# Side-chain replacements in a nanobody against an archaeal DUF424 family protein

Target sequence: MQKEKFIAWLKQFSHPVGHTIAACDLPLLGRTLTLNSNGKEISVNAGFYGGKKVTKDELIFHLKRGDFLNLIGQEVVTTAEEIGAAHKESKVFLSSENDEEVPHVQVYKMKI

Starting nanobody (VHH) sequence: EVQLVESGGGLVQAGGSLRLSCVASGIILNNNALAWYRQPPGNERDWVATIVPDGTHYADSVKGRFTVSRDNAKNTLYLQMNSLEPEDTATYYCWDLFTQIWGQGTLVTVSS

Folding the sequences together gives this model.
């Protein structure tokens, strides 16, 4: 019996053209970050990202099934890149108050 | 953060046309997935149309009469509404699929 470690917050939204997966690294929920490119603040809003805690395997399950991905944090973004759900060139970077760099990506999965 | 502002609503006679606009700001990525919803007086919001990078989708009740389009240079979503009927009377909202943000709405009234 292995104790699974949660790595992220995740929330799923259903709408007529598919599902949106919002996920963020555990420590990021509720924080305000700054987009490096233009200085705008981005809130890691609990109402949008703060559904349930997920393990890495659970995160992968949802990332593969979602049509629209909105991901903040090194753990969730790296996982998406590892499984091919996000391209490395698609991410932008946010900054925390202590100058930590935080990746962010929004992915639409094209229907082929 | 994402902000959505609708405009172009007004009073129009049945059989007439209107074009609504939704100006998006604060969108981080150049991939926009935006939708139109409408709320008839005293009723719930109903889905109208969605545009994603590789397609458009319409509710059956508006198919053939409404057309959604985008001007990427202006970050603006349009809804061209033709052959309007009194049943199209509603407040029309723009909605962002990646962030679940709503606009404030624009009122369309179709008189018989």
């Amino acid at each position: 019996m292995q104790k699974e470690k949660f790595i992220a917050w995740l929330k799923q939204f259903s709408h007529p053209v598919g599902h949106t997966i919002a996920a963020c690294d555990l420590p990021l929920l509720g924080r305000t970050l700054t987009l490096n490119s233009n200085g705008k603040e981005i809130s890691v809003n609990a109402g949008f990202y703060g559904g349930k805690k997920v393990t890495k395997d659970e995160l992968i399950f949802h990332l593969k099934r979602g049509d629209f991905l909105n991901l903040i944090g090194q753990e969730v973004v790296t996982t998406a890149e590892e499984i091919g759900a996000a391209h490395k060139e698609s991410k932008v970077f946010l900054s925390s108050e202590n100058d930590e760099e935080v990746p962010h990506v929004q992915v639409y999965k094209m229907k082929i | 953060e994402v902000q959505l502002v609708e405009s172009g609503g007004g009073l129009v006679q049945a059989g007439g046309s209107l074009r609504l606009s939704c100006v998006a700001s604060g969108i981080i990525l150049n991939n926009n997935a935006l939708a139109w919803y409408r709320q008839p007086p005293g009723n719930e919001r109903d889905w109208v149309a969605t545009i994603v990078p590789d397609g458009t989708h319409y509710a059956d009740s508006v198919k053939g009469r409404f057309t959604v389009s985008r001007d990427n240079a202006k970050n603006t979503l349009y809804l061209q509404m033709n052959s309007l009927e009194p049943e199209d009377t509603a407040t029309y909202y723009c909605w962002d699929l990646f962030t679940q943000i709503w606009g404030q709405g624009t009122l369309v009234t179709v008189s018989s």

The binder's CDR3 lies against target strands carrying Phe13, His15, Thr20, Phe68, Asn70 and Gln106 to Tyr108. CDR2 meets the target's Val17, Phe68 and the stretch from Tyr108 to Lys111, while CDR1 reaches its Leu35, Ile42, Val105 and Gln106. Numbering is sequential along each chain, not by an antibody scheme.

All structures and binding effects here, however plausible, are computed rather than measured. Each round makes replacements in the binder and is compared with the baseline, the best design up to that point.

## Round 1: Thr99 to Val

Thr99 to Val, in CDR3, is flagged as probably much looser than the baseline. Both side chains only graze the target's Phe48, Asn70 and Gln106, but the binder's Asp54 loses its hydrogen bond to the backbone of target Lys111. Valine has a methyl where threonine has a hydroxyl, so that polar group may matter, though the local contacts do not show how.

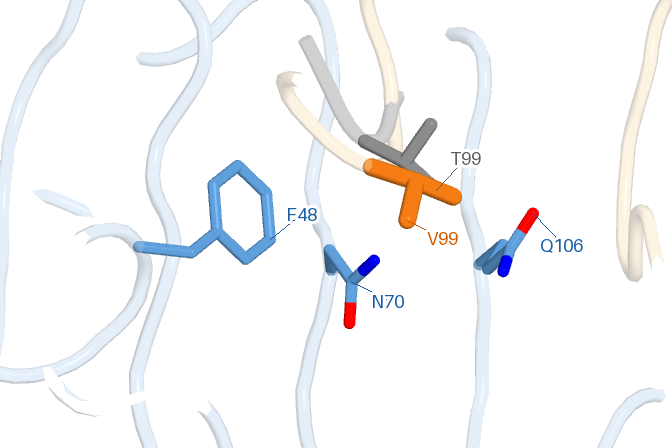
Thr99 to Val beside target Phe48, Asn70 and Gln106, with the old side chain gray, the new one orange and target residues blue. Here and below, any dashes link polar atoms that lie close in one sampled model; some don't hold up in repeat predictions, and the text doesn't count them.

## Round 2: Ile28 to Val, Leu29 to Val and Thr99 to Gly

The variant combining Ile28 to Val, Leu29 to Val and Thr99 to Gly is predicted to reduce affinity. In CDR1, position 28 gives up the target's Leu35 and Ile42 and only brushes Val92 and His104, while position 29 loses Val105 and Gln106. Gly99 remains marginal. Shorter side chains plausibly bury less hydrophobic surface, but their effects cannot be separated.

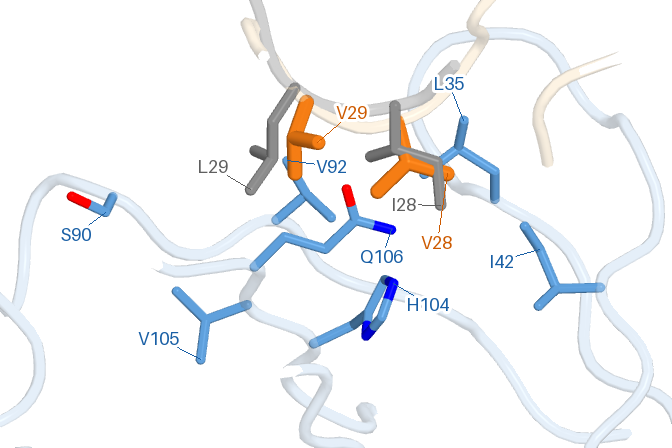
Ile28 to Val and Leu29 to Val near target Leu35, Ile42, Val92, His104, Val105 and Gln106.

## Round 3: Asn32 to Phe, Pro53 to Lys and His57 to Tyr

The complex bearing Asn32 to Phe, Pro53 to Lys and His57 to Tyr is predicted to be looser than the baseline. Position 32, in CDR1, has no lasting target contact either way. In CDR2, Lys53 keeps the target's Tyr108 and adds Met110, and Tyr57 keeps Val17. The binder's Asp54 loses its bond to target Lys111, perhaps because the loop no longer has proline's rigidity.

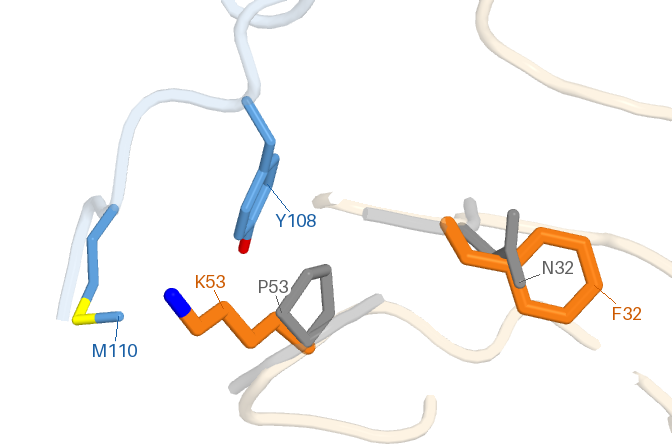
Pro53 to Lys and Asn32 to Phe, with target Tyr108 and Met110.

## Round 4: Leu29 to Asn

With Leu29 to Asn, interaction with the target is expected to be favoured. Leucine rests against the target's Val105 and Gln106, whereas the polar asparagine only skims Ser90 and Val92. These sparser contacts do not explain the gain. Asn29 enters the baseline.

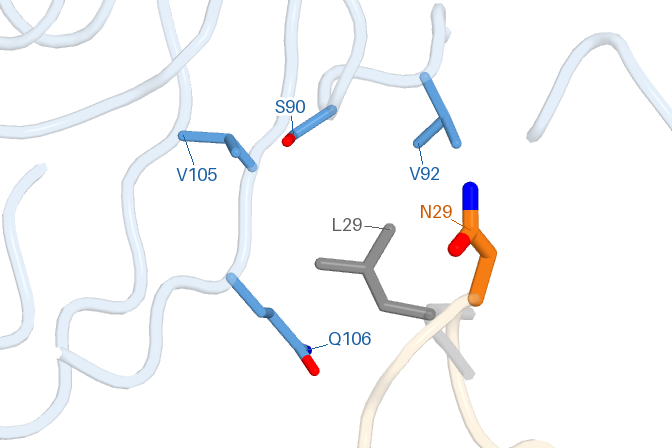
Leu29 to Asn among target Ser90, Val92, Val105 and Gln106.

## Round 5: Trp95 to Phe

Trp95 to Phe, placed in the baseline, shifts predicted binding favourably. Both CDR3 rings lie against the target's His15. New hydrogen bonds appear from the binder's Gln100 to that histidine and from its Asn29 to the backbone of target Gln106. The smaller ring may let the loops settle more closely. Phe95 is carried forward.

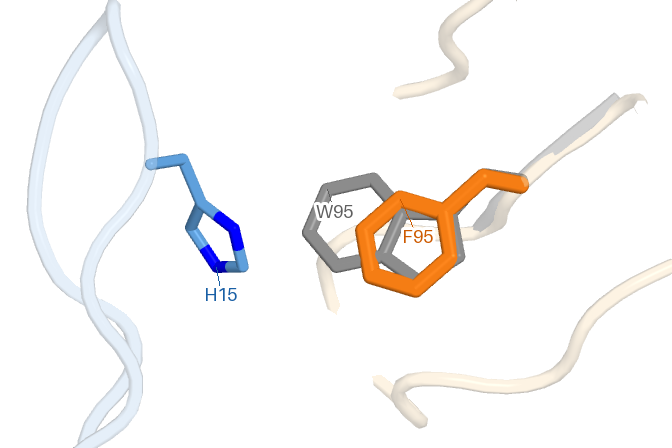
Trp95 to Phe next to target His15.

## Round 6: Leu97 to Phe

Leu97 to Phe yields a binder modelled to grip the target far less firmly. This CDR3 position keeps its backbone hydrogen bond to the target's Thr20 and its contact with Phe68, but loses His15. The binder's Asp54 also parts from target Met110 and Lys111. A flat ring may fit poorly where branched leucine sits.

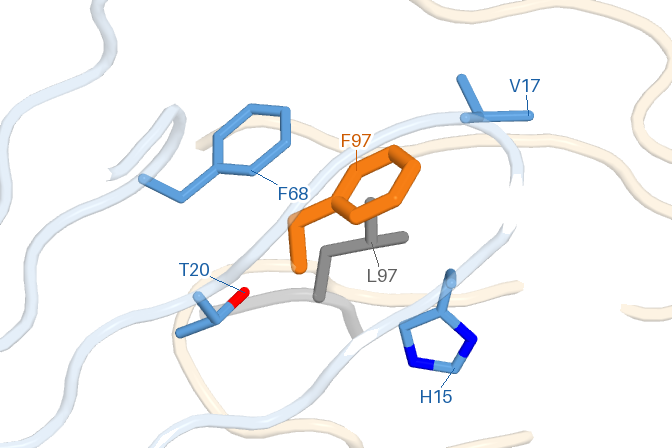
Leu97 to Phe among target His15, Val17, Thr20 and Phe68.

## Round 7: Thr50 to Tyr

Thr50 to Tyr, in CDR2, is predicted to bind much more loosely. Threonine touches the target's Val17, and tyrosine extends to His15 and Pro16 as well, but the binder's Asp54 loses its bond to target Lys111. The bulky ring may push the binder out of position despite the added contact.

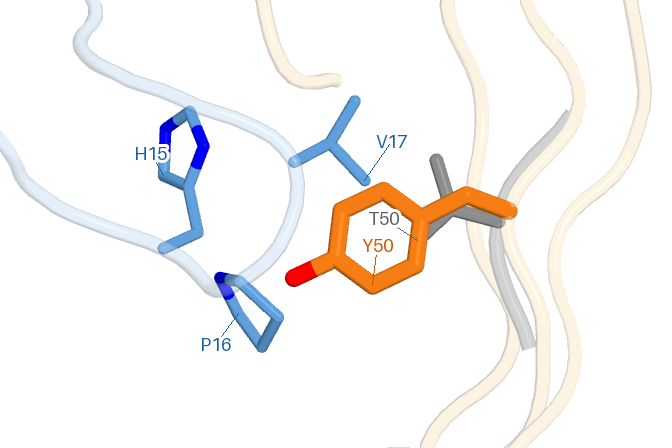
Thr50 to Tyr against target His15, Pro16 and Val17.

## Round 8: Asn29 to Leu, Leu34 to Met and Phe95 to Trp

Together, Asn29 to Leu, Leu34 to Met and Phe95 to Trp sharply reduce computed affinity. Leu29 lies against the target's Val92 and Gln106 without asparagine's hydrogen bond, Trp95 still meets His15, and position 34 stays off the interface. The binder's Gln100 loses its bond to target His15, and Ile28 leaves target His104 and Gln106. Undoing both earlier gains probably contributes, while the effect of Met34 is unknown.

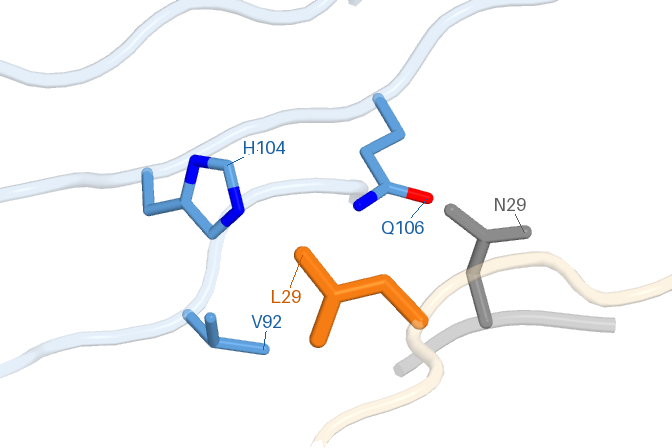
Asn29 to Leu near target Val92, His104 and Gln106.

## Round 9: Pro53 to Gly

The complex bearing Pro53 to Gly is modelled as far looser than the baseline. Proline lies against the target's Tyr108, which glycine hardly reaches. The binder's neighbouring Asp54 loses its hydrogen bond to Tyr108 and its packing against Tyr108 and Met110. Proline probably supplies both a nonpolar surface and a rigid turn that positions the aspartate.

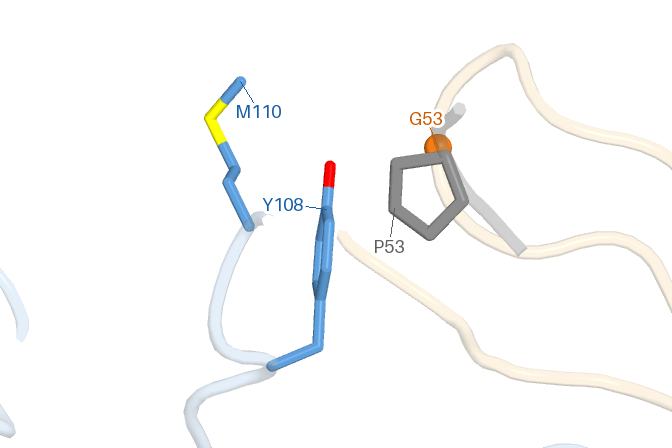
Pro53 to Gly beside target Tyr108 and Met110.

## Round 10: His57 to Met, Leu97 to Tyr and Phe98 to Pro

With His57 to Met, Leu97 to Tyr and Phe98 to Pro, interaction is expected to be strongly disfavoured. Met57 keeps the target's Val17, and Tyr97 adds it to leucine's contacts. In CDR3, Pro98 retains target Gln106 and the backbone bond to Asn70 but loses Phe68, Val107 and Tyr108. The binder's Ile28 gains target Val92, while Asp54 loses its hydrogen bonds. The missing aromatic packing is a plausible cause, though it is not isolated.

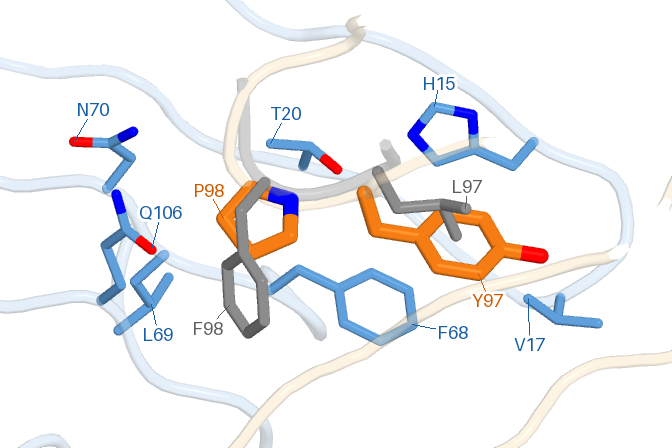
Phe98 to Pro and Leu97 to Tyr, with target His15, Val17, Thr20, Phe68, Asn70 and Gln106.

## Round 11: Asp54 to Tyr

Asp54 to Tyr shifts predicted binding unfavourably. Aspartate contacts the target's Tyr108 and Met110 and forms hydrogen bonds to Tyr108 and the Lys111 backbone. Tyrosine keeps only the Met110 contact. A short carboxylate appears better suited to reaching these polar partners than a long aromatic side chain.

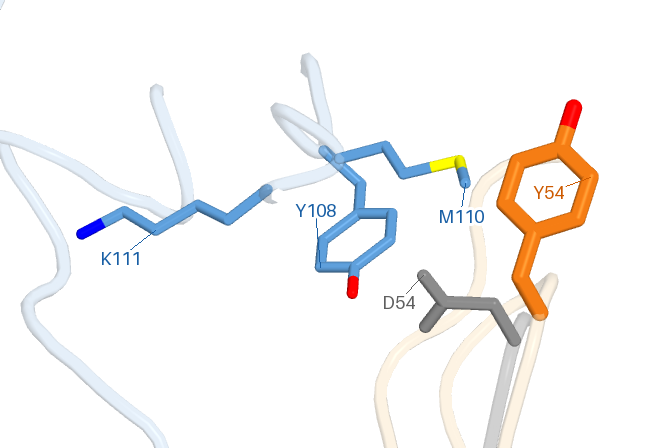
Asp54 to Tyr beside target Tyr108, Met110 and Lys111.

## Round 12: Gly26 to Gln, Asn29 to Phe and Asn32 to Phe

Gly26 to Gln, Asn29 to Phe and Asn32 to Phe, all in CDR1, yield a binder expected to grip more firmly. Phe29 trades the hydrogen bond for broad packing against the target's Val92, His104, Val105 and Gln106. The binder's Ile28 moves from target His104 and Gln106 to Leu35 and Val92. Positions 26 and 32 make no stable target contact. Better hydrophobic burial is plausible, but the credit belongs to the set, which joins the baseline.

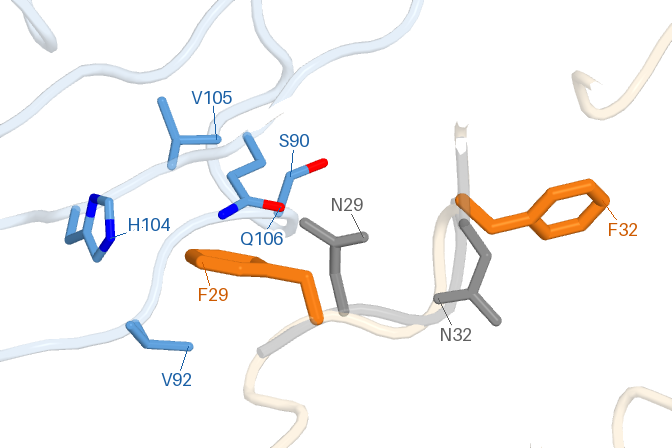
Asn29 to Phe and Asn32 to Phe, with target Ser90, Val92, His104, Val105 and Gln106.

## Round 13: Asn31 to Ser, Val52 to Ala and Asp54 to Glu

The combination of Asn31 to Ser, Val52 to Ala and Asp54 to Glu is flagged as probably far looser. In the baseline, Asn31 in CDR1 bonds to the backbone of target Gln106, Val52 in CDR2 touches target Phe68 and Tyr108, and Asp54 bonds to Tyr108 and Lys111. The variant cannot be placed reliably on the target, so its contacts are unknown.

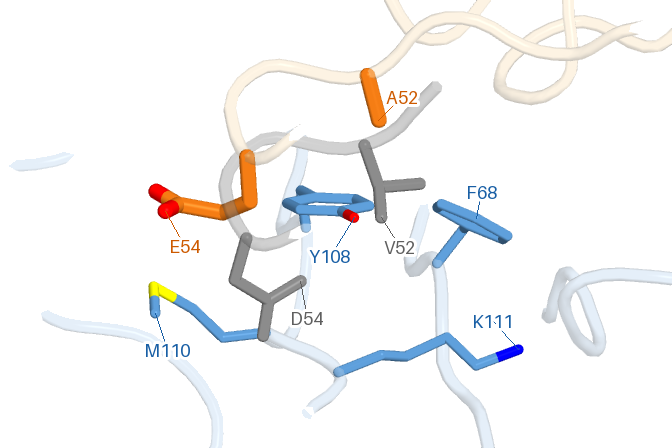
Asp54 to Glu and Val52 to Ala, with target Phe68, Tyr108, Met110 and Lys111.

## Round 14: His57 to Phe

His57 to Phe is predicted to be roughly neutral for affinity. Either ring rests on the target's Val17, suggesting that histidine's polarity is dispensable here. The binder's Gln26 gains contact with target Lys40, without evident benefit. The baseline keeps His57.

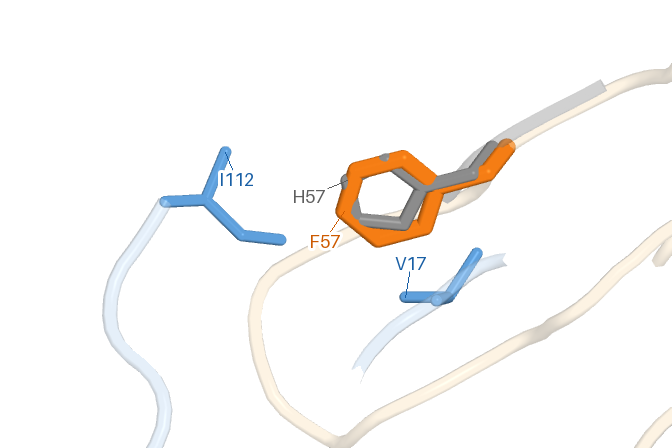
His57 to Phe near target Val17 and Ile112.

## Round 15: Ile28 to Leu, Asp54 to Met and Leu97 to Ser

The complex bearing Ile28 to Leu, Asp54 to Met and Leu97 to Ser is predicted to be much looser. No dependable binding arrangement emerges. Methionine cannot reproduce aspartate's hydrogen bonds, serine offers little to the target's His15 and Phe68, and leucine reshapes the side chain facing target Leu35 and Val92. Any of these could contribute.

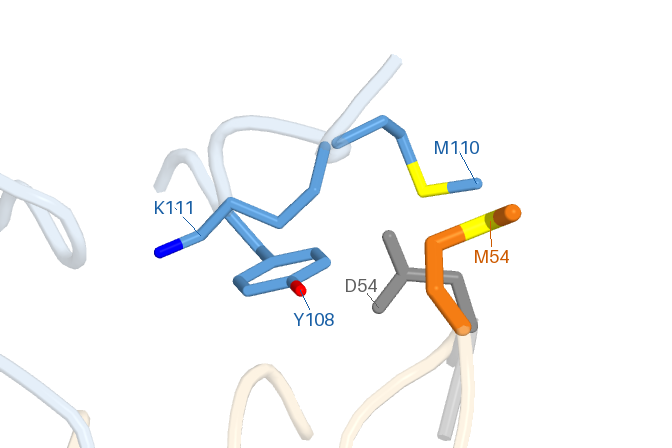
Asp54 to Met, laid onto the earlier design's pose, with target Tyr108, Met110 and Lys111.

## Round 16: Gln100 to Asn

With Gln100 to Asn, interaction is expected to be essentially unaffected. The shorter CDR3 amide still lies against the target's Phe13 and Phe48 but loses the hydrogen bond to His15, which therefore seems to add little. Gln100 stays in the baseline.

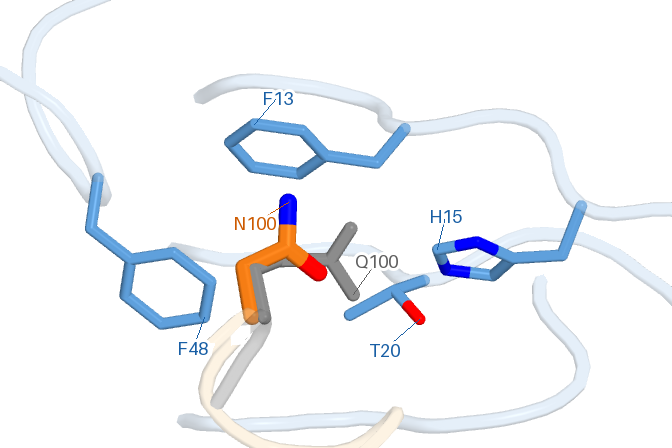
Gln100 to Asn among target Phe13, His15, Thr20 and Phe48.

## Round 17: Leu97 to His

Leu97 to His shifts predicted binding very unfavourably. Histidine preserves leucine's contacts with the target's His15, Thr20 and Phe68 and adds a hydrogen bond to His15, while the binder's Asp54 loses target Met110. As with phenylalanine, a ring may fit poorly, and burying a polar one could cost more than the bond returns.

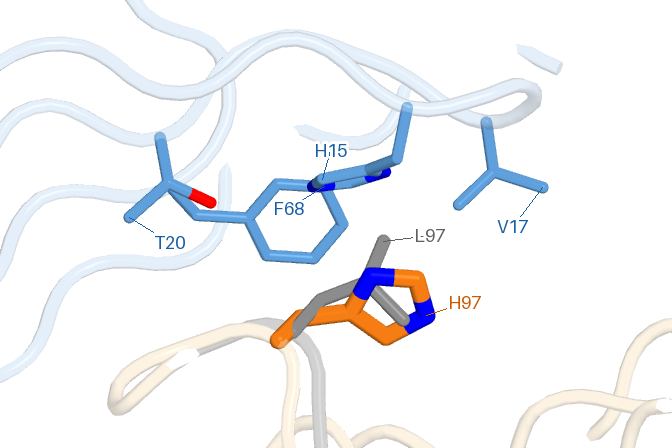
Leu97 to His among target His15, Val17, Thr20 and Phe68.

## Round 18: Phe29 to Leu, Phe98 to Trp and Thr99 to Val

Phe29 to Leu, Phe98 to Trp and Thr99 to Val yield a binder modelled to grip far less firmly. Leu29 loses the target's His104, Trp98 keeps phenylalanine's partners, and Val99 remains peripheral. The binder's Ile28 leaves target Leu35 and Val92, and Asp54 loses its bond to target Lys111. Val99 was unfavourable alone in round 1, but its share here is unresolved.

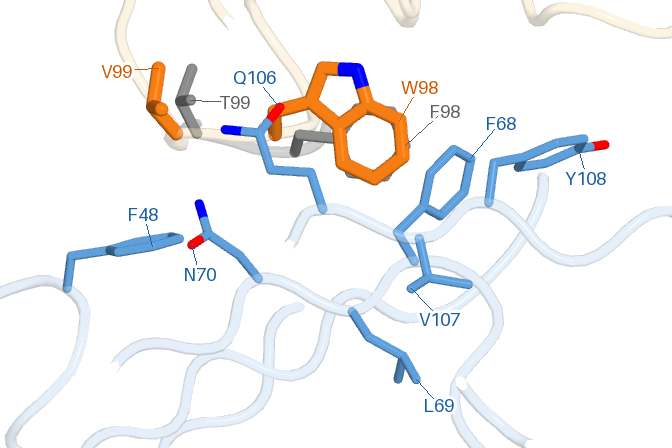
Phe98 to Trp and Thr99 to Val, with target Phe48, Phe68, Asn70, Gln106, Val107 and Tyr108.

## Round 19: Phe98 to Trp

Phe98 to Trp alone is flagged as probably much looser than the baseline. Both rings contact the target's Phe68, Gln106, Val107 and Tyr108, and the backbone bond to Asn70 persists. The unchanged contacts do not account for the loss, although the larger indole may be crowded.

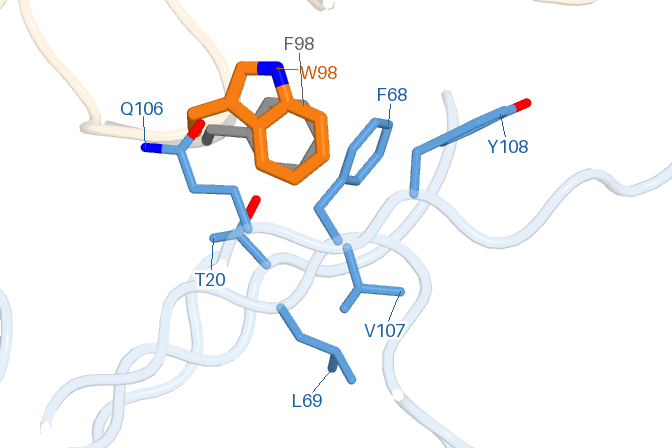
Phe98 to Trp among target Thr20, Phe68, Leu69, Gln106, Val107 and Tyr108.

## The final design

The best design is that of round 12, carrying Gln26, Phe29, Phe32 and Phe95. It is predicted to bind far better than the starting nanobody, and its interface is modelled with confidence.

Final sequence: EVQLVESGGGLVQAGGSLRLSCVASQIIFNNFALAWYRQPPGNERDWVATIVPDGTHYADSVKGRFTVSRDNAKNTLYLQMNSLEPEDTATYYCFDLFTQIWGQGTLVTVSS

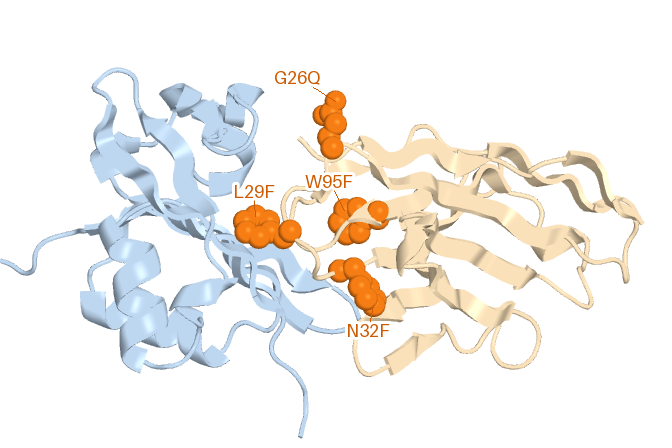
The final complex, with the target pale blue, the binder pale orange and side chains that differ from the start as orange spheres.

## What the target wants from a binder

In CDR3, the predictions favour branched, nonpolar Leu97 against the target's His15 and Phe68, and Phe98 against its Phe68 and Gln106 to Tyr108. Their backbones bond to target Thr20 and Asn70. Phenylalanine is preferred to tryptophan at both 95 and 98, and threonine to valine at 99.

In CDR2, they favour a small side chain at 50, rigid Pro53 on the target's Tyr108, and Asp54 bonded to target Tyr108 and the Lys111 backbone. Many variants with weaker predicted binding disturb Asp54, even from a distance.

In CDR1, the favoured arrangement has Ile28 and Phe29 covering the target's Leu35, Val92 and His104 to Gln106, with Asn31 bonded to the Gln106 backbone. Phe29 is supported only alongside Gln26 and Phe32, and asparagine outperforms leucine at 29, so hydrophobicity alone is no guide there. Position 57 tolerates phenylalanine, and position 100 asparagine.

The predictions argue against rings at 97, extra bulk at 50 or 98, glycine at 53 and loss of the carboxylate at 54. An added contact or hydrogen bond does not by itself signal tighter predicted binding.